The target is ribonuclease P protein component 1 from Nitrososphaerota, a subunit of the enzyme that trims the 5′ ends of precursor tRNAs.

Target sequence, which may cover only one domain: MKEVLKKTMITPKNILSHELIGLSATIITSPQPTILGLSGTIIFETKNMLTLRTSAGPKKISKISAEKMRVLLPSSACFIRGPSLIGRPEDRVARTH

The binder is a nanobody (VHH) with this starting sequence: EVQLVESGGGLVQPGGSLRLSCAASGFPVSTINMGWFRQAPGQEREFVALILAIDGIAGYEDSAKGRFTISRDNAKNTVYLQMNSLKPEDTGVYFCAALELGPSNANNKVYWGQGTQVTVSS

The two are predicted to dock like this:
């Protein structure tokens, strides 16, 4: 009997190698005042950019500019540094930890 | 009309404490993300602290963490920055900011106060 392998549950320890689409994120620190506090659902990711769906519509932000982000998880929250997310989503998620 | 008025700055010795206040008018401080920035002479304005409207969670630049606390009092419509263990590097003009979400095709709008001087010197 073949058990269906469960997806690894997202945790603060594995978030850097997990799919980010659908997670809620808020920019907590940035050198750019115009993106501080920006909050929304991550709907798109490229090598260098994230797109957040906000109450005012989509906003594209640089991963480098989001020096610290608060990301909501199912039962917790964690802080991640945007520069740590640099890389194409398929390459980043493929890294094992 | 949106107005932000900072107060509480002054001259203190290294290791001292100050509490800055930002009295807001024209909007409830509970409805907009609020922050503190500082500017030393000849430098760009740099981020110090943020408090989120939705849940009151705070963010700090690295050197402020553990020493500074941002808070708000909704009844007084005021945001505070408690600064402890002050260092000469903290010297500058401190600005309160309201960080309003902009339309889809525009950046967020930032409203600034006039600033309050903080000088940390022996």
């Amino acid at each position: 009997m073949k058990e269906v392998l469960k997806k690894t549950m997202i945790t603060p320890k594995n978030i850097l190698s997990h799919e980010l689409i659908g997670l809620s994120a808020t920019i907590i620190t940035s050198p750019q005042p115009t993106i501080l506090g920006l909050s929304g659902t991550i709907i798109f990711e490229t090598k260098n950019m994230l797109t957040l769906r906000t109450s005012a519509g989509p906003k594209k932000i640089s991963k480098i500019s989001a020096e610290k982000m608060r990301v909501l998880l199912p039962s917790s929250a964690c802080f991640i540094r945007g520069p740590s997310l640099i890389g194409r989503p398929e390459d980043r998620v493929a890294r094992t930890h | 009309e949106v107005q932000l008025v900072e107060s509480g700055g002054g001259l203190v010795q290294p290791g001292g404490s100050l509490r800055l206040s930002c009295a807001a008018s024209g909007f409830p401080v509970s409805t907009i993300n609020m922050g503190w920035f500082r500017q030393a002479p000849g430098q760009e304005r740099e981020f110090v602290a943020l408090i989120l409207a939705i849940d009151g969670i705070a963010g700090y630049e690295d050197s402020a963490k553990g020493r500074f606390t941002i808070s708000r009092d909704n009844a007084k419509n005021t945001v505070y920055l408690q600064m402890n263990s002050l260092k000469p590097e903290d010297t500058g003009v401190y600005f309160c900011a309201a960080l309003e979400l902009g339309p889809s095709n525009a950046n967020n709008k930032v409203y600034w106060g006039q600033g309050t001087q903080v000088t940390v010197s022996s």

The site spans strands and loops of the target. It includes a largely nonpolar stretch from T26 to L38, a segment from T54 to K59, and the basic residues K68, R70 and R81 together with F79. Numbering is sequential along each chain and follows no antibody scheme. All structures and binding effects described here, however plausible, are computed and not measured. Every substitution is in the binder, and each mutant is built from and compared with the current lead, initially the starting design.

Q: In CDR2, L50 rests against target I28 and I57 against target R70. What do L50W and I57Y do together?

A: The mutant ranks worse and yields no reliable model of the complex. The aromatic rings may crowd the target surface, though either substitution could be responsible.

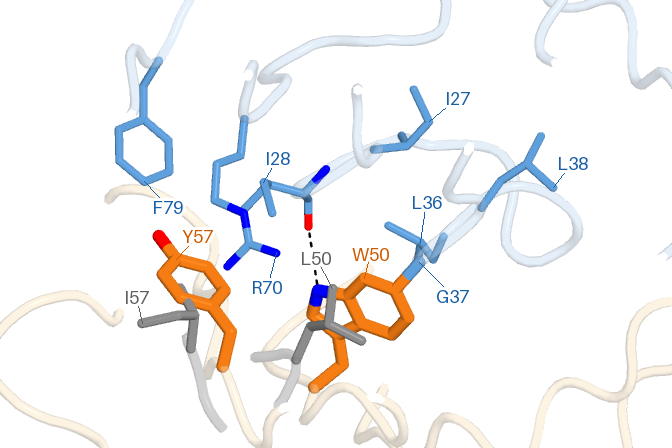
L50W and I57Y near target I28, L36, R70 and F79, with old side chains gray, new ones orange and target residues blue. Here and below, any dashes link polar atoms that lie close in one sampled model; some don't hold up in repeat predictions, and the text doesn't count them.

Q: In CDR3, L101 touches target A56, and the backbone of A106 hydrogen-bonds to target K59. How does L101H with A106E fare?

A: The pair is predicted to weaken binding. Its placement is uncertain, but a polar histidine may be a poor replacement for leucine's nonpolar contact.

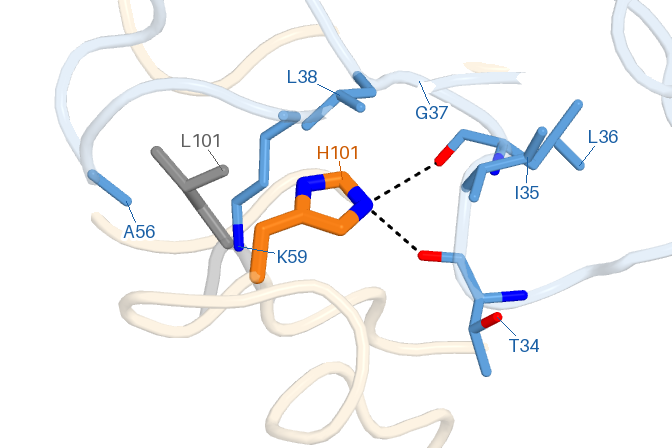
L101H beside target L38, A56 and K59.

Q: The CDR3 residues G102 and S104 hydrogen-bond through their backbones to target K59 and A56, respectively. What follows from G102K and S104W?

A: Predicted affinity decreases, and no dependable structure emerges. One possibility is that lysine restricts a turn that needs glycine while bringing positive charge near target K59.

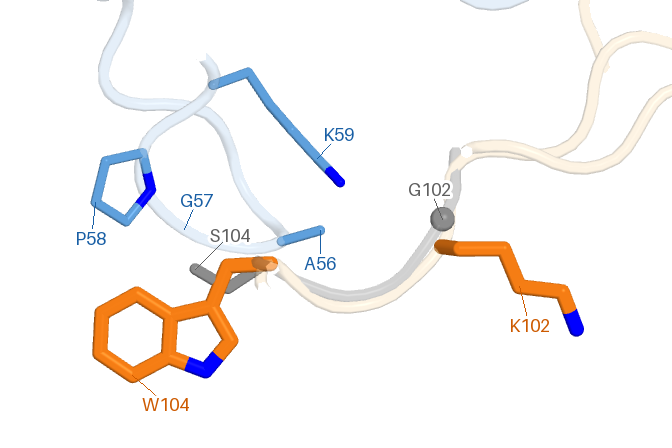
G102K and S104W alongside target A56 to K59.

Q: What about I57T and S104T, where the binder meets target R70 and the backbone of target A56?

A: The ranking is about the same, so neither is kept. Binder T57 hydrogen-bonds to target R70, while binder T104 retains the backbone pairing with target A56 and adds a hydrogen bond there. The polar gains may simply offset lost packing and the cost of displacing water.

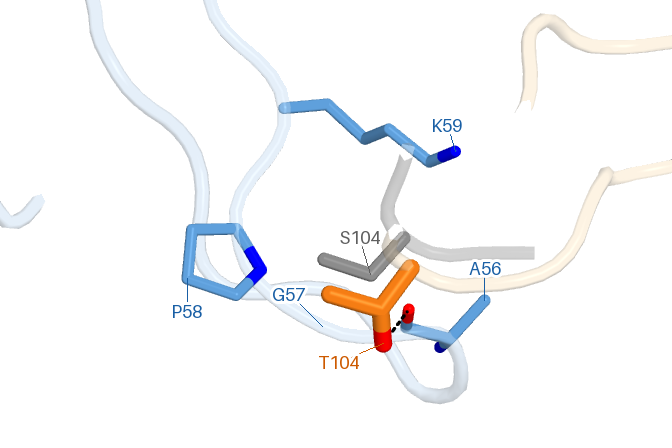
S104T next to target A56, G57, P58 and K59.

Q: D55 in CDR2 forms a salt bridge with target R70, and the backbone of P103 in CDR3 hydrogen-bonds to target K59. What is the effect of D55Q and P103V?

A: They are predicted to impair binding severely, and the new contacts cannot be assigned. Glutamine lacks aspartate's charge and valine lacks proline's rigidity, so either loss could matter.

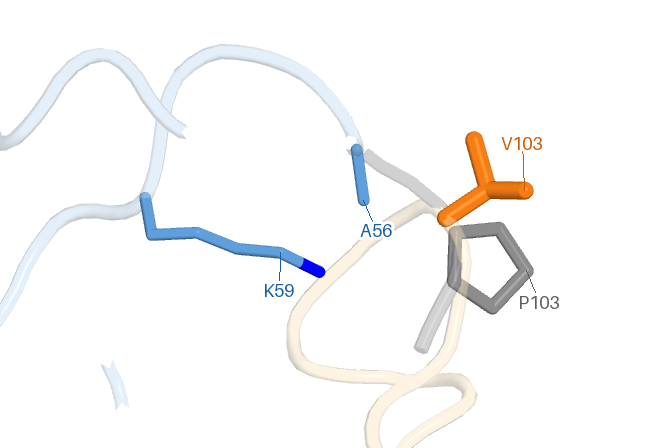
P103V with target A56 and K59.

Q: N33 in CDR1 hydrogen-bonds to the backbone of target G37. What does N33L do?

A: It ranks far worse, with no trustworthy binding geometry. Leucine is similar in size but its side chain cannot hydrogen-bond, which suggests that this polar contact is important.

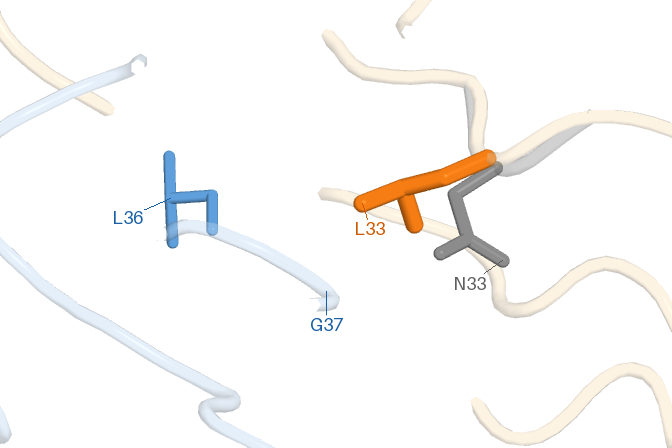
N33L overlaid on the current lead's pose, near target L36 and G37.

Q: Binder L52 in CDR2 lies against target T26 and G37, and binder L101 against target A56. How do L52E and L101M perform?

A: Predicted affinity decreases sharply, and the complex is not modelled reliably. Burying glutamate's charge could be costly, but the methionine may also contribute.

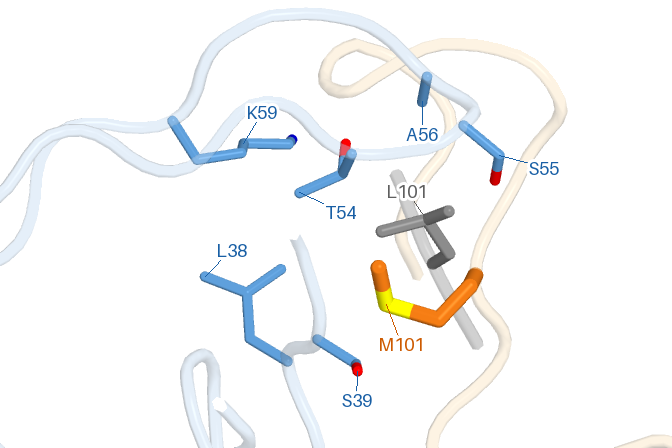
L101M superimposed on the current lead's pose, near target L38, A56 and K59.

Q: What happens with G102Y alone, at the glycine whose backbone bonds to target K59?

A: It is predicted to weaken binding, and its contacts are unresolved. Since the lysine-bearing mutant also ranks worse, the loop probably benefits from glycine's small size or backbone freedom.

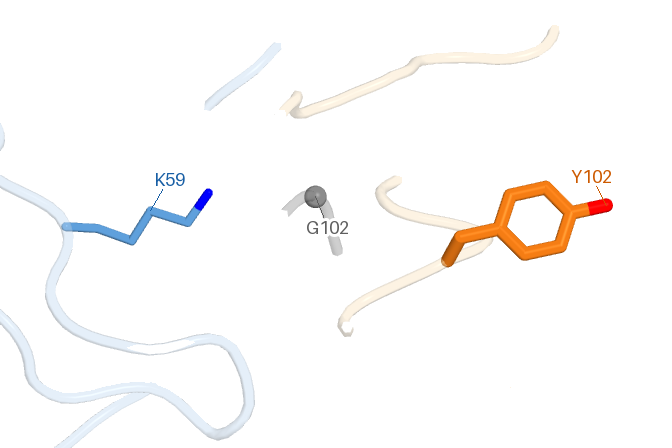
G102Y placed on the current lead's pose beside target K59.

Q: L50V shortens the side chain that touches target I28. How does it compare?

A: This mutant ranks worse and cannot be positioned with confidence. Valine may fall short of the target where tryptophan may be too large, leaving leucine the best fit of those tried.

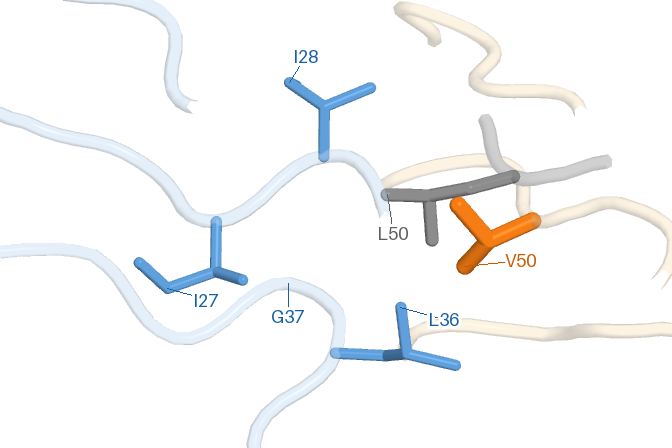
L50V facing target I27, I28, L36 and G37.

Q: Binder N33 bonds to the backbone of target G37, and binder D55 pairs with target R70. What comes of N33H and D55W?

A: The combination is predicted to weaken binding greatly. No clear arrangement emerges, but histidine may miss asparagine's hydrogen-bond geometry, and tryptophan cannot form the salt bridge.

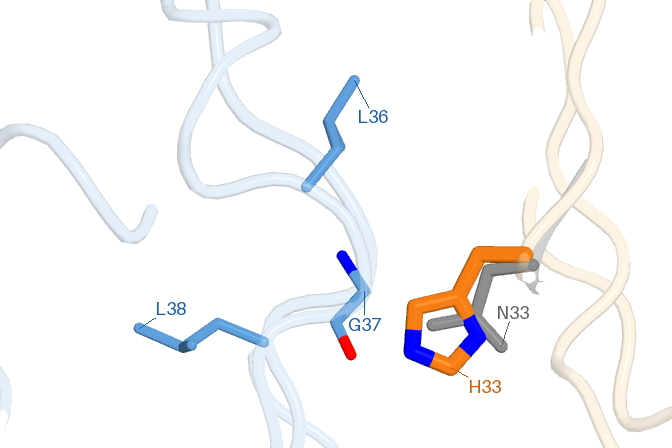
N33H overlaid on the current lead's pose, by target L36, G37 and L38.

Q: Binder I57 touches target R70, while N105 in CDR3 has no steady partner. What do I57L and N105T bring?

A: The mutant ranks far better and becomes the current lead. Binder L57 reaches target F79 as well as R70, and binder T105 grazes target P58 and K59. Hydrogen bonds also appear from the binder's S104 backbone to target K59, and from binder N108 to the backbone of target P33 and T34. Leucine's branching may fit better and threonine may help settle CDR3, but their contributions cannot be separated.

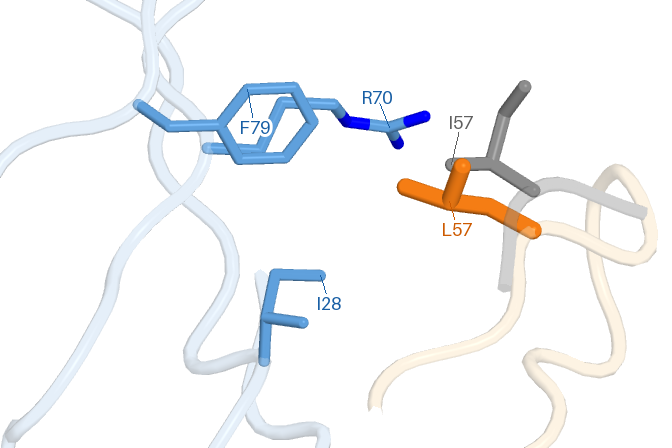
I57L among target I28, R70 and F79.

Q: D55N alters the salt-bridge partner of target R70, and A106G a residue whose backbone bonds to target K59. What is the result?

A: Predicted affinity decreases steeply, with no credible model of the contacts. Every mutant that removes the charge of binder D55 ranks far worse, which points to the salt bridge, although each carries another substitution. Here glycine could also loosen CDR3.

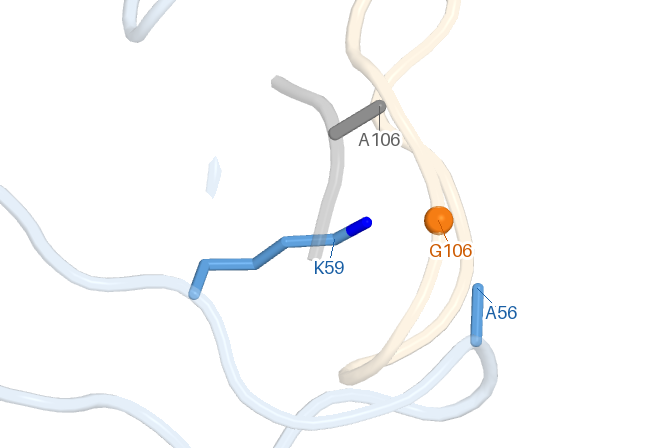
A106G superimposed on the current lead's pose, with target A56 and K59.

Q: In the current lead, L101 sits against target A56 and K59. What does L101M do by itself?

A: It is predicted to impair binding greatly. The methionine contacts target L38 instead. Binder L57 loses target F79, and binder S104 and A106 lose their backbone bonds to target A56 and K59, respectively. Binder L52 gains contact with target G37 and binder D62 a salt bridge to target K68, evidently without compensating. Leucine's branched shape probably helps hold CDR3 in register.

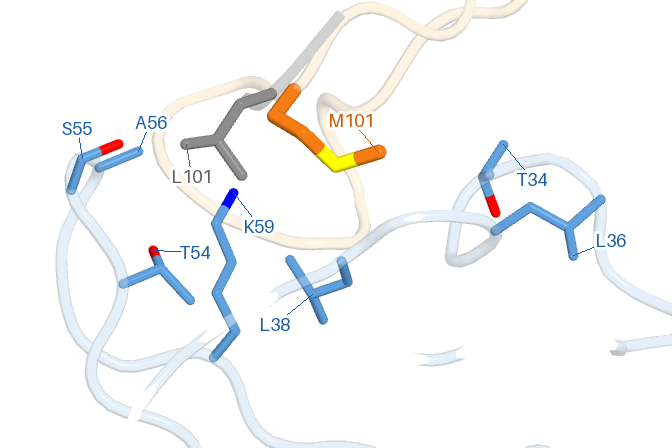
L101M amid target L36, L38, A56 and K59.

Q: The backbone of binder S104 now bonds to target A56 and K59. How does S104R fare?

A: It is predicted to strengthen binding and joins the current lead. The same backbone bonds persist, so the contacts do not explain the gain. A long side chain evidently fits here, so size alone is unlikely to explain the earlier result with S104W.

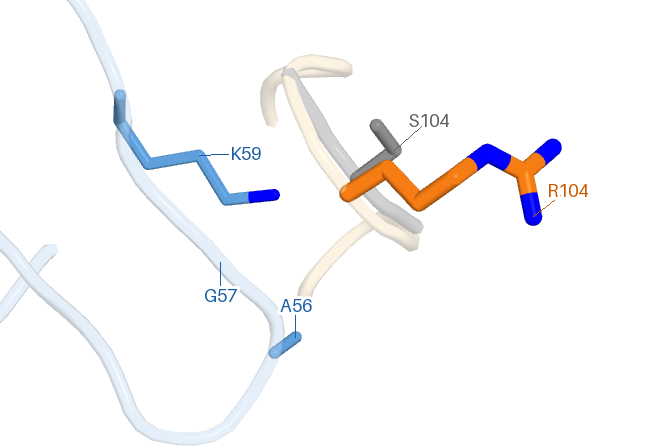
S104R close to target A56, G57 and K59.

Q: I54 in CDR2 makes no lasting target contact, and N107 in CDR3 leans on target T34. What happens with I54S and N107G?

A: Predicted affinity increases, and both pass into the current lead. Binder S54 still has no steady partner, binder G107 only brushes target T34, and the backbone of binder P103 recovers the bond to target K59 seen in the starting design. Glycine may let the loop relax, or serine may suit an exposed position; neither is tested alone.

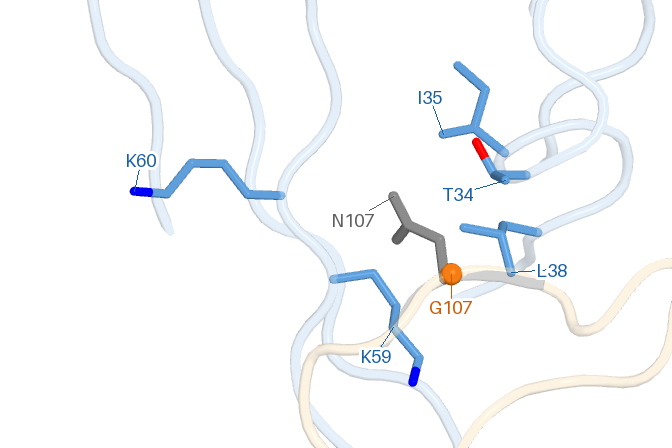
N107G near target T34, I35 and K59.

Q: Binder P103 bonds through its backbone to target K59, and binder T105 lightly touches target P58 and K59. What do P103D and T105W change?

A: Predicted affinity is essentially unchanged, and the current lead stays. Binder D103 keeps the backbone bond. Binder W105 lies against target T51, P58, K59 and K60 and pairs with the backbone of P58, while binder R104 gains contact with target P58 but loses its bond to K59. These changes may cancel, so a broader contact surface need not rank higher.

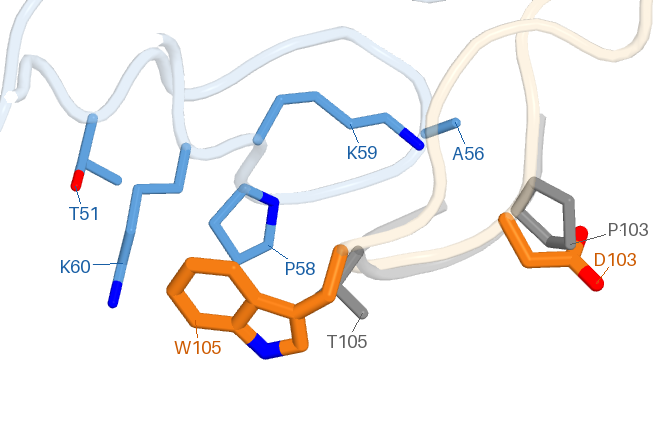
P103D and T105W beside target T51, P58, K59 and K60.

The best design overall carries I54S, I57L, S104R, N105T and N107G. It ranks far better than the start, and its interface is predicted with confidence.

Its sequence is: EVQLVESGGGLVQPGGSLRLSCAASGFPVSTINMGWFRQAPGQEREFVALILASDGLAGYEDSAKGRFTISRDNAKNTVYLQMNSLKPEDTGVYFCAALELGPRTAGNKVYWGQGTQVTVSS

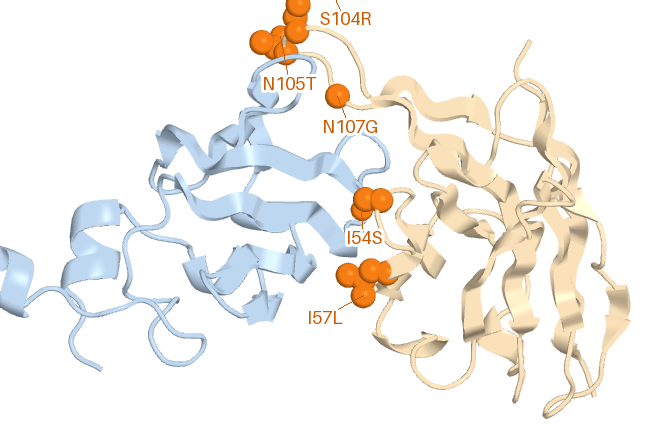
The final complex, with the target pale blue, the binder pale orange and side chains that differ from the start as orange spheres.

The predictions favor a binder that covers target I28, P33 and L36 with hydrophobic side chains. Here these come from L50, L57 and L99, along with framework F37, F47 and W112, although L99 and the framework are never varied. Shape appears to matter, since the best design has leucine at binder positions 50, 52, 57 and 101, with single substitutions supporting that choice at 50 and 101.

Around this core, the favored polar contacts are binder N33 and N108 against target backbone, and an acidic binder D55 against target R70. Binder D62, also untested, pairs with target R81. CDR3 holds target A56 and K59 mainly through backbone hydrogen bonds, and ranks best with glycine at 102, arginine at 104 and, less certainly, threonine at 105 and glycine at 107. The predictions argue against removing the hydrogen bond at binder position 33, neutralizing 55, resizing 50, enlarging 102 or replacing leucine at 101, even with a residue as similar as methionine.